Interviewer: The target is the CMP domain of human DNA-binding protein SATB2: GLMIPVFCVVEQLDGSLEYDNREEHAEFVLVRKDVLFSQLVETALLALGYSHSSAAQAQGIIKLGRWNPLPLSYVTDAPDATVADMLQDVYHVVTLKIQLQS

The starting binder is an antibody Fv: VH: EVQLVESGGGLVKPGGSLRLSCAASGFTIRYKFMHWVRQTPEKRLEWVATIISSPNGIYFPDSVKGRFTISRDNAKNSLYLQMNSLRAEDTAVYYCARIAFLGDPENVDEKYVWGQGTTVTVSS VL: DIVMTQTPLSLSVTPGQPASISCKSSQRPDDDDDNTFFNWYLQKPGQSPQLLIYYVSNRASGVPDRFSGSGSGTDFTLKISRVEAEDVGVYYCMQNVQLPLTFGGGTKVEIK

A model of the two together, with the target as the first chain:
Amino acid sequence: GLMIPVFCVVEQLDGSLEYDNREEHAEFVLVRKDVLFSQLVETALLALGYSHSSAAQAQGIIKLGRWNPLPLSYVTDAPDATVADMLQDVYHVVTLKIQLQS
Amino acid sequence: EVQLVESGGGLVKPGGSLRLSCAASGFTIRYKFMHWVRQTPEKRLEWVATIISSPNGIYFPDSVKGRFTISRDNAKNSLYLQMNSLRAEDTAVYYCARIAFLGDPENVDEKYVWGQGTTVTVSS
Amino acid sequence: DIVMTQTPLSLSVTPGQPASISCKSSQRPDDDDDNTFFNWYLQKPGQSPQLLIYYVSNRASGVPDRFSGSGSGTDFTLKISRVEAEDVGVYYCMQNVQLPLTFGGGTKVEIK
């Protein structure tokens, strides 16, 4: 179809010495194939209901198997690359780990 | 038909260099995970290189790191392996390969493709 | 590195008889979501390796149902229920859960 399901895990950065509960959200997000790869993290967070401020500041990494984590810029820095261009070979087995700034 | 065709192998002395080419047809290599795998005379298969897309998405085992370089030319739909400072243990048949991670069994033939190989012999 | 150990190193099989090949990995080839990145390849004489089984037990396109893969943890098995002449070659297991990608040492299958 027109969508790729992306498994997203949202983590809050632990910047406090008080060990309040860290919640980890893990959900599939349907992302349009033509979304620019550079906009993937923001698009996913907005779809999950996060604020525009949080979505704009978050950083993401691709986790594939037990490969070393792949910052999105390691996957591509091409400004015209789409989500389909980059994830079509791997979407079933990748996790997009999204780190919120706290 | 989906096909990968390697070329550029040959006989070279230790310390020499060779550049291998891999021409793809039936699919575009742009943004695909592409690999080089070699088969030693003992028939062992050894991973040699992976390229994803950007220069930071390039990986090598310690045995070839610093001596080998991988690149692609999207306009020519071709993958390259530059091999420098060659050693006798680099003697092998070199395959280029597309190895995707399947979530759907359809089009497996397009997503797991190996070329026919090109032979590199490093000897005095 | 994940070391892949195949046994036996060779098999000589009468046509129509079963064959079984074992592969043991030094670590579980699983990700955090219990996907098992374990595959089998066949290299027929004079050919390049070709995918036979992926994710432990799924047959690649065009692979006959006499081939079956199984296993869990670190122990994996490829079975051929009735070996045919076209099945001769060298069989390799492979993990792609992490880099370096690693292969078993190979099992040569011959017809008696």

How does it sit?

Designer: The structures here are computed, and every binding effect is a prediction rather than a measurement. Numbering is sequential along each chain; binder residues carry VH or VL, and the rest are the target's.

VH Phe33 and VH Phe101 rest against the target's hydrophobic Leu64, Trp67 and Val90, while VL loops cover Gly65, Arg66 and Val93. Salt bridges join VH Arg30 to Asp80, VH Arg98 to Asp89, and VL Asp32 to Lys63. This is our initial working design.

Interviewer: Tighter or looser binding after VH tyrosine 59 to valine and VL aspartate 31 to methionine?

Designer: Looser, by prediction, so neither edit stays. VH Val59 gives up the tyrosine's faint contact with Leu70. VL Met31 still lies against Gly65, but neighbouring VL Asp32 loses its salt bridge to Lys63. Making this acidic loop greasier may disturb that pairing.

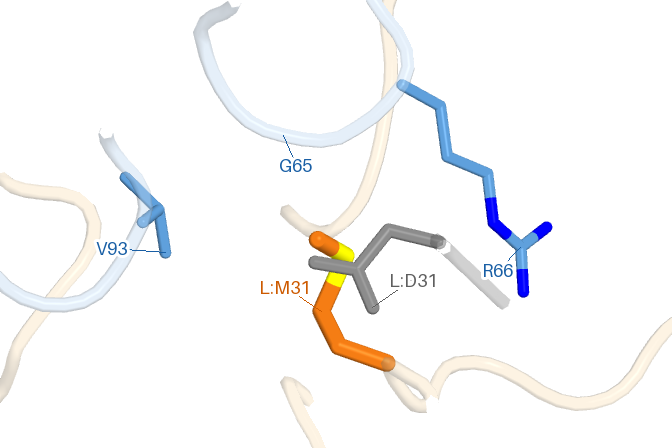
VL aspartate 31 to methionine, with the old side chain gray, the new one orange, and target Gly65, Arg66 and Val93 blue. Here and below, any dashes link polar atoms that lie close in one sampled model; the discussion ignores those that don't recur across predictions.

Interviewer: Do VL tyrosine 55 to leucine and VL valine 97 to glutamine do anything to binding at all?

Designer: Not really, they're predicted to be neutral, and the working design stands. VL Leu55 lets go of Val93, and VL Gln97 loses packing against Gly65 and Arg66. Its backbone hydrogen bond to Arg66 survives, and new VH contacts with Tyr74 and Trp67 may offset the losses.

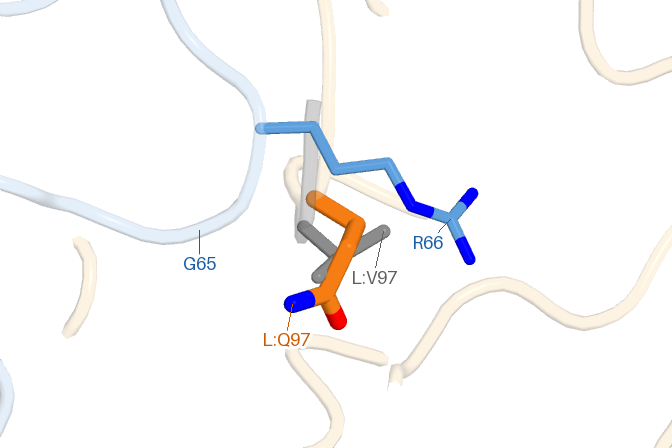
VL valine 97 to glutamine, beside target Gly65 and Arg66.

Interviewer: Do VH phenylalanine 101 to leucine and VL phenylalanine 37 to leucine improve binding?

Designer: No, they make predicted binding worse, so both rings stay. VH Leu101 still meets Trp67, Val90 and Val93 but misses Leu64, and VL Leu37 keeps Val93 but loses Gly65. The leucines probably fill this hydrophobic patch less completely.

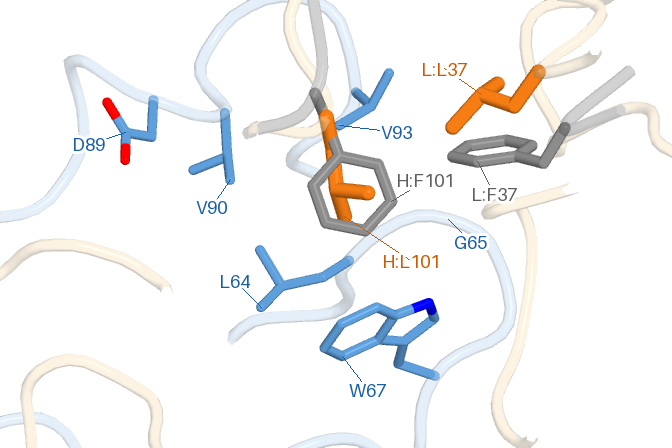
VH phenylalanine 101 to leucine and VL phenylalanine 37 to leucine, with target Leu64, Gly65, Trp67 and Val93.

Interviewer: Tag the candidate with VL aspartate 33 to arginine and VL leucine 101 to phenylalanine: better, worse or tie.

Designer: Better, by a large predicted margin, and it becomes the working design. VL Asp33 only grazes Thr95, whereas the longer arginine lies against Phe7 and hydrogen-bonds to Val94's backbone. VL Phe101 turns a marginal contact with Trp67 into aromatic packing, and VH Lys111 gains a salt bridge to Asp89. Both edits seem to reach underused surface, so I can't divide the credit.

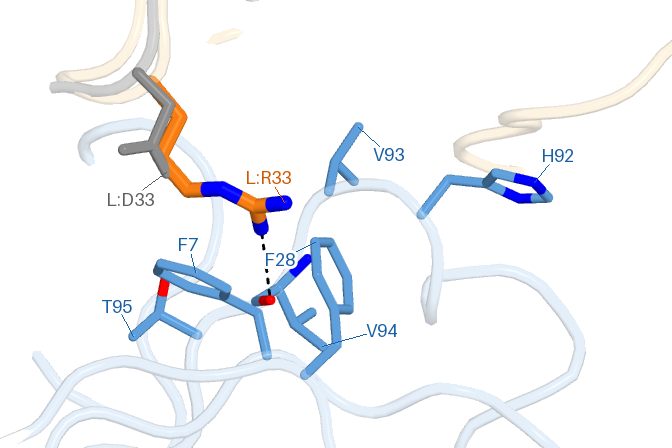
VL aspartate 33 to arginine, with target Phe7, Val94 and Thr95.

Interviewer: With VH glycine 103 to lysine and VH lysine 111 to histidine, does the candidate bind more tightly than the working design?

Designer: Yes, it's predicted to, and both edits carry forward. VH Lys103 keeps the glycine's backbone hydrogen bond to His92 and adds a long side chain against His92 and Val93. VH His111 gives up the Asp89 salt bridge, while VH Lys32 gains a hydrogen bond to Gln88. The additions apparently outweigh the loss.

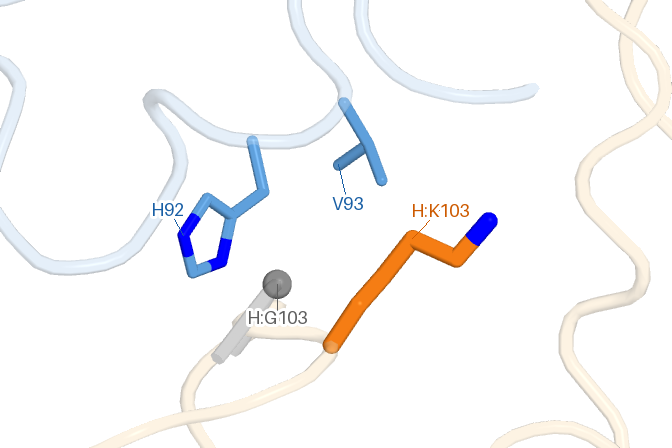
VH glycine 103 to lysine, beside target His92 and Val93.

Interviewer: Tighter or looser after VH alanine 100 to serine and VL aspartate 30 to glutamate?

Designer: Neither, really, in the prediction, so neither is kept. The small VH Ser100 stays against Asp89 and adds a hydrogen bond to its backbone, while VL Glu30 loses the backbone hydrogen bond to Arg66. These may cancel.

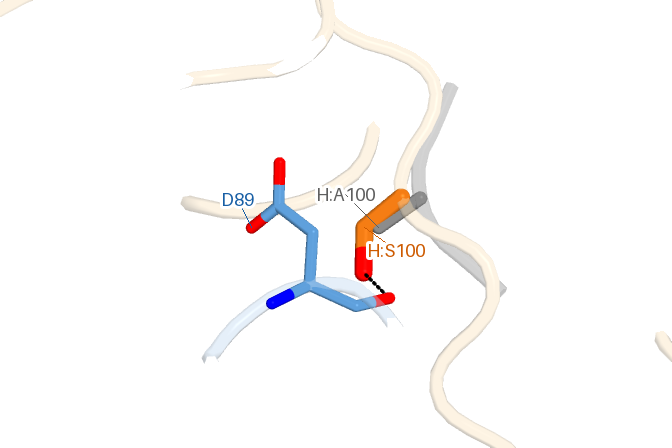
VH alanine 100 to serine, beside target Asp89.

Interviewer: Do VH leucine 102 to serine and VL arginine 33 to lysine do anything to binding?

Designer: Not really; computed binding is level, and the working design stands. VH Ser102 trades the leucine's packing on Val90, Tyr91 and His92 for hydrogen bonds to Asp89's backbone. VL Lys33 keeps Phe7 and Val94, exchanging a hydrogen bond to Val93's backbone for one to Thr95.

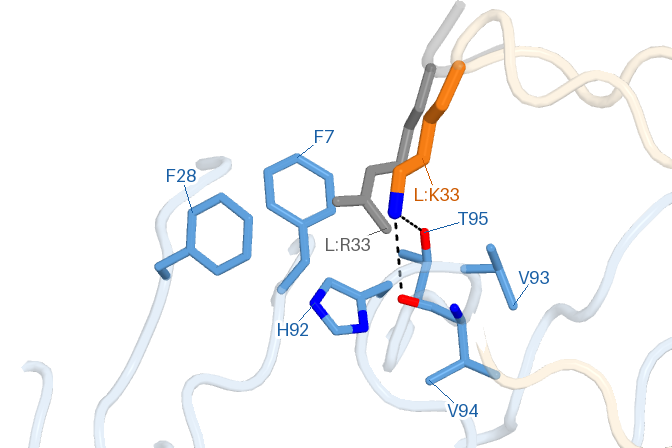
VL arginine 33 to lysine, with target Phe7, Val93, Val94 and Thr95.

Interviewer: Do VH leucine 102 to glycine and VH lysine 103 to serine improve binding?

Designer: No, modelled binding is worse, and both are dropped. Their backbones hydrogen-bond to Asp89 and His92, but their packing from Asp89 through Val93 disappears. Shortening both side chains probably uncovers too much of that stretch, and glycine may also loosen the loop.

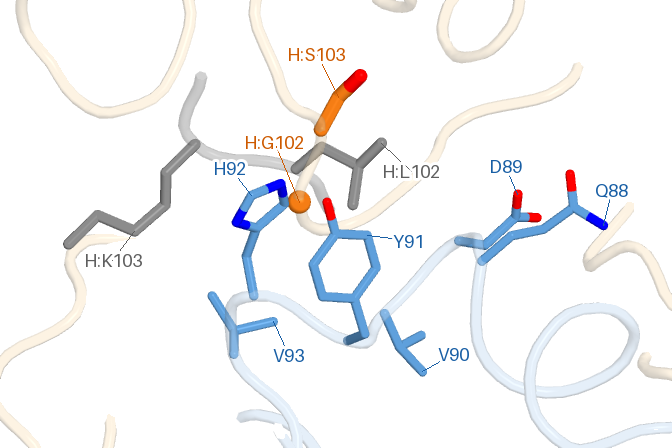
VH leucine 102 to glycine and VH lysine 103 to serine, along target Gln88 through Val93.

Interviewer: Better, worse or tie for VH alanine 100 to tyrosine with VL arginine 33 to tyrosine?

Designer: Worse, by a wide predicted margin, so the working design holds. VH Tyr100 loses Asp89 and finds no lasting partner, suggesting it is too bulky there. VL Tyr33 touches Phe7, Val9 and Thr95 but lacks the arginine's hydrogen bonds to the target backbone. Either edit could be the main cause.

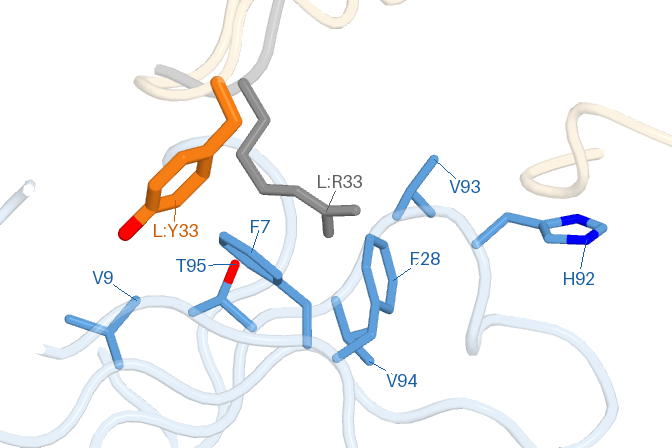
VL arginine 33 to tyrosine, with target Phe7, Val9 and Thr95.

Interviewer: With VL aspartate 30 to glutamate and VL leucine 99 to valine, does the candidate bind more tightly than the working design?

Designer: No; expected binding is weaker, and it is set aside. VL Glu30 keeps the backbone hydrogen bond to Arg66 this time, and VL Val99 still touches Trp67. However, VH Phe33 loses Trp67 and its hydrogen bond to Asp89. The shorter valine might shift packing around the tryptophan, though that edit isn't isolated.

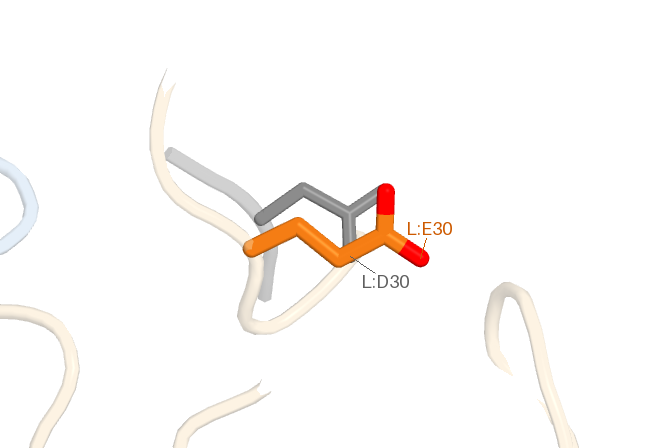
VL aspartate 30 to glutamate, with no target residue near enough to draw.

Interviewer: Tighter or looser after VL arginine 33 to lysine and VL leucine 99 to methionine?

Designer: Looser, as modelled, so neither carries forward. VL Lys33 retains the arginine's partners and adds Thr95, and VL Met99 still meets Trp67. Farther away, VH Phe33 loses Leu64 while other contacts form. The contacts don't clearly explain this result.

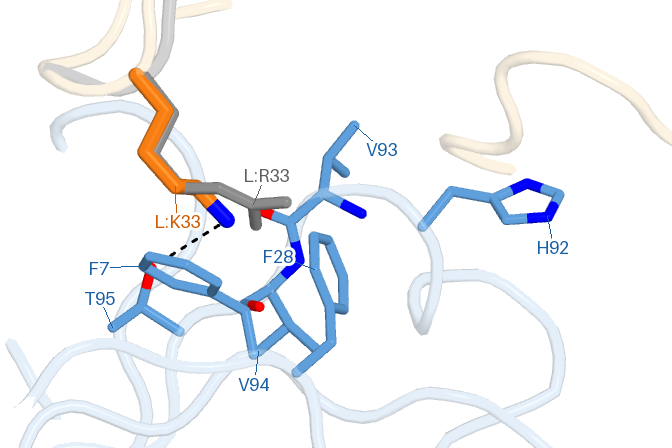
VL arginine 33 to lysine, near target Phe7 and His92 through Thr95.

Interviewer: Do VH lysine 103 to arginine and VL arginine 33 to lysine do anything to binding?

Designer: Yes, they're predicted to weaken it, and both are dropped. The charges are preserved, and VH Arg103 keeps His92 and Val93. VL Lys33 loses the Val93 hydrogen bond, but it also does so in the earlier tie, so the cause is unclear.

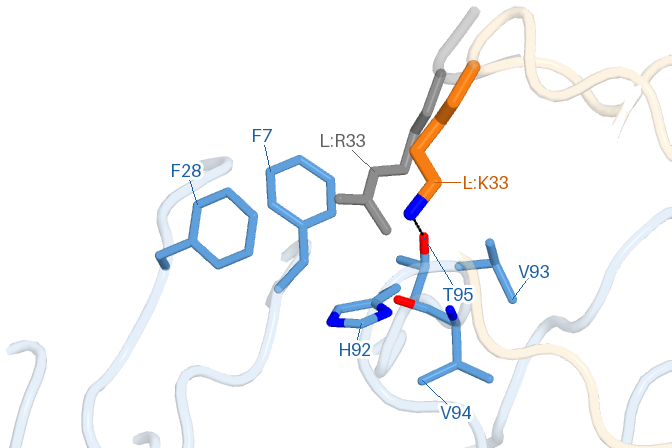
VL arginine 33 to lysine, with target Phe7, Phe28, Val93 and Val94.

Interviewer: Do VH alanine 100 to lysine and VH leucine 102 to tyrosine improve binding?

Designer: No, they make computed binding worse, leaving the working design unchanged. VH Tyr102 loses Val90 but keeps the leucine's other partners and hydrogen-bonds to Tyr91. VH Lys100 loses touch with Asp89 despite their opposite charges. As with tyrosine there, I suspect size is the problem.

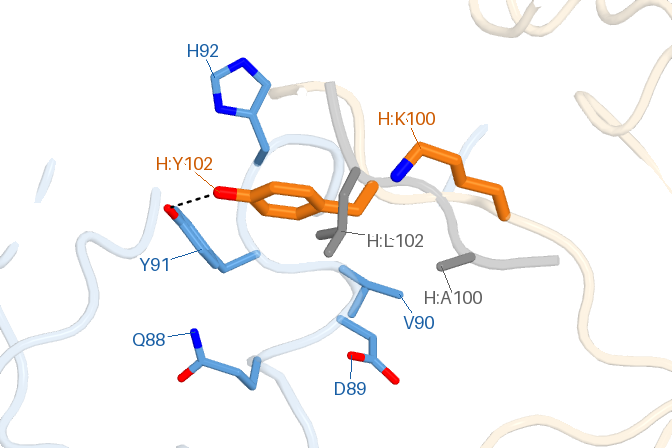
VH leucine 102 to tyrosine and VH alanine 100 to lysine, along target Gln88 through His92.

Interviewer: Tag VH leucine 102 to serine with VL glutamine 98 to glutamate: better, worse or tie.

Designer: Better, though the predicted gain is slight, and both edits are kept. VH Ser102 sheds the leucine's packing and only brushes Asp89, while VH Tyr31 gains a hydrogen bond to Asp80 and VH Ser53 to Thr76. VL Glu98 lies against Arg66 as the glutamine does. Its negative charge may suit that arginine, although no salt bridge appears.

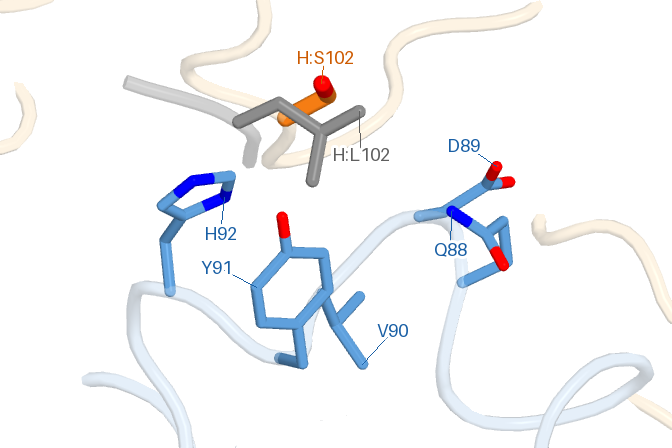
VH leucine 102 to serine, along target Gln88 through His92.

Interviewer: Which design is best overall?

Designer: That one, which has a confidently modelled interface and is predicted to bind far better than the start. It carries VH Ser102, VH Lys103, VH His111, VL Arg33, VL Glu98 and VL Phe101.

Its sequence is: VH: EVQLVESGGGLVKPGGSLRLSCAASGFTIRYKFMHWVRQTPEKRLEWVATIISSPNGIYFPDSVKGRFTISRDNAKNSLYLQMNSLRAEDTAVYYCARIAFSKDPENVDEHYVWGQGTTVTVSS VL: DIVMTQTPLSLSVTPGQPASISCKSSQRPDDDRDNTFFNWYLQKPGQSPQLLIYYVSNRASGVPDRFSGSGSGTDFTLKISRVEAEDVGVYYCMQNVELPFTFGGGTKVEIK

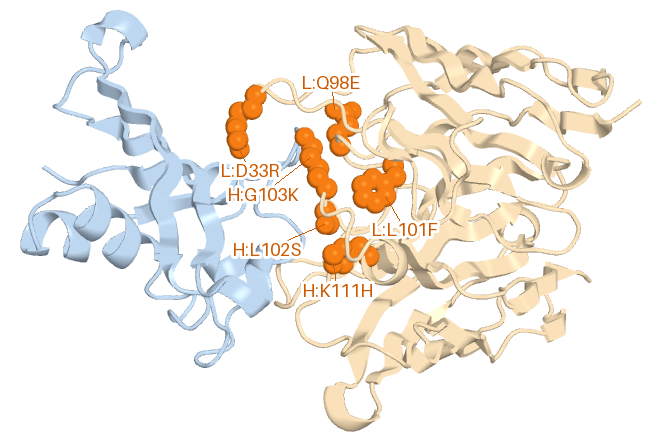
The whole final complex, with the target pale blue, the binder pale orange, and side chains that differ from the start as orange spheres.

Interviewer: What does this target want from a binder?

Designer: The edits come in pairs, so single-position preferences are inferences. The predictions favor aromatic cover over the target's Leu64, Trp67, Val90 and Val93, supplied by VH Phe33, VH Phe101, VL Phe37 and VL Phe101. They favor long side chains nearby: VL Arg33 reaching Phe7 and donating a hydrogen bond to Val94's backbone, and VH Lys103 lying along His92 and Val93. The best design also matches charges, with VH arginines facing Asp80 and Asp89, and acidic VL residues facing Lys63 and Arg66.

The predictions lean toward a small residue at VH 100 and leucine at VL 99, and they tolerate serine at VH 102. They argue against bulk at VH 100, stripping VH 102 and VH 103 together, trading the central rings for leucines, and assuming that lysine and arginine are interchangeable.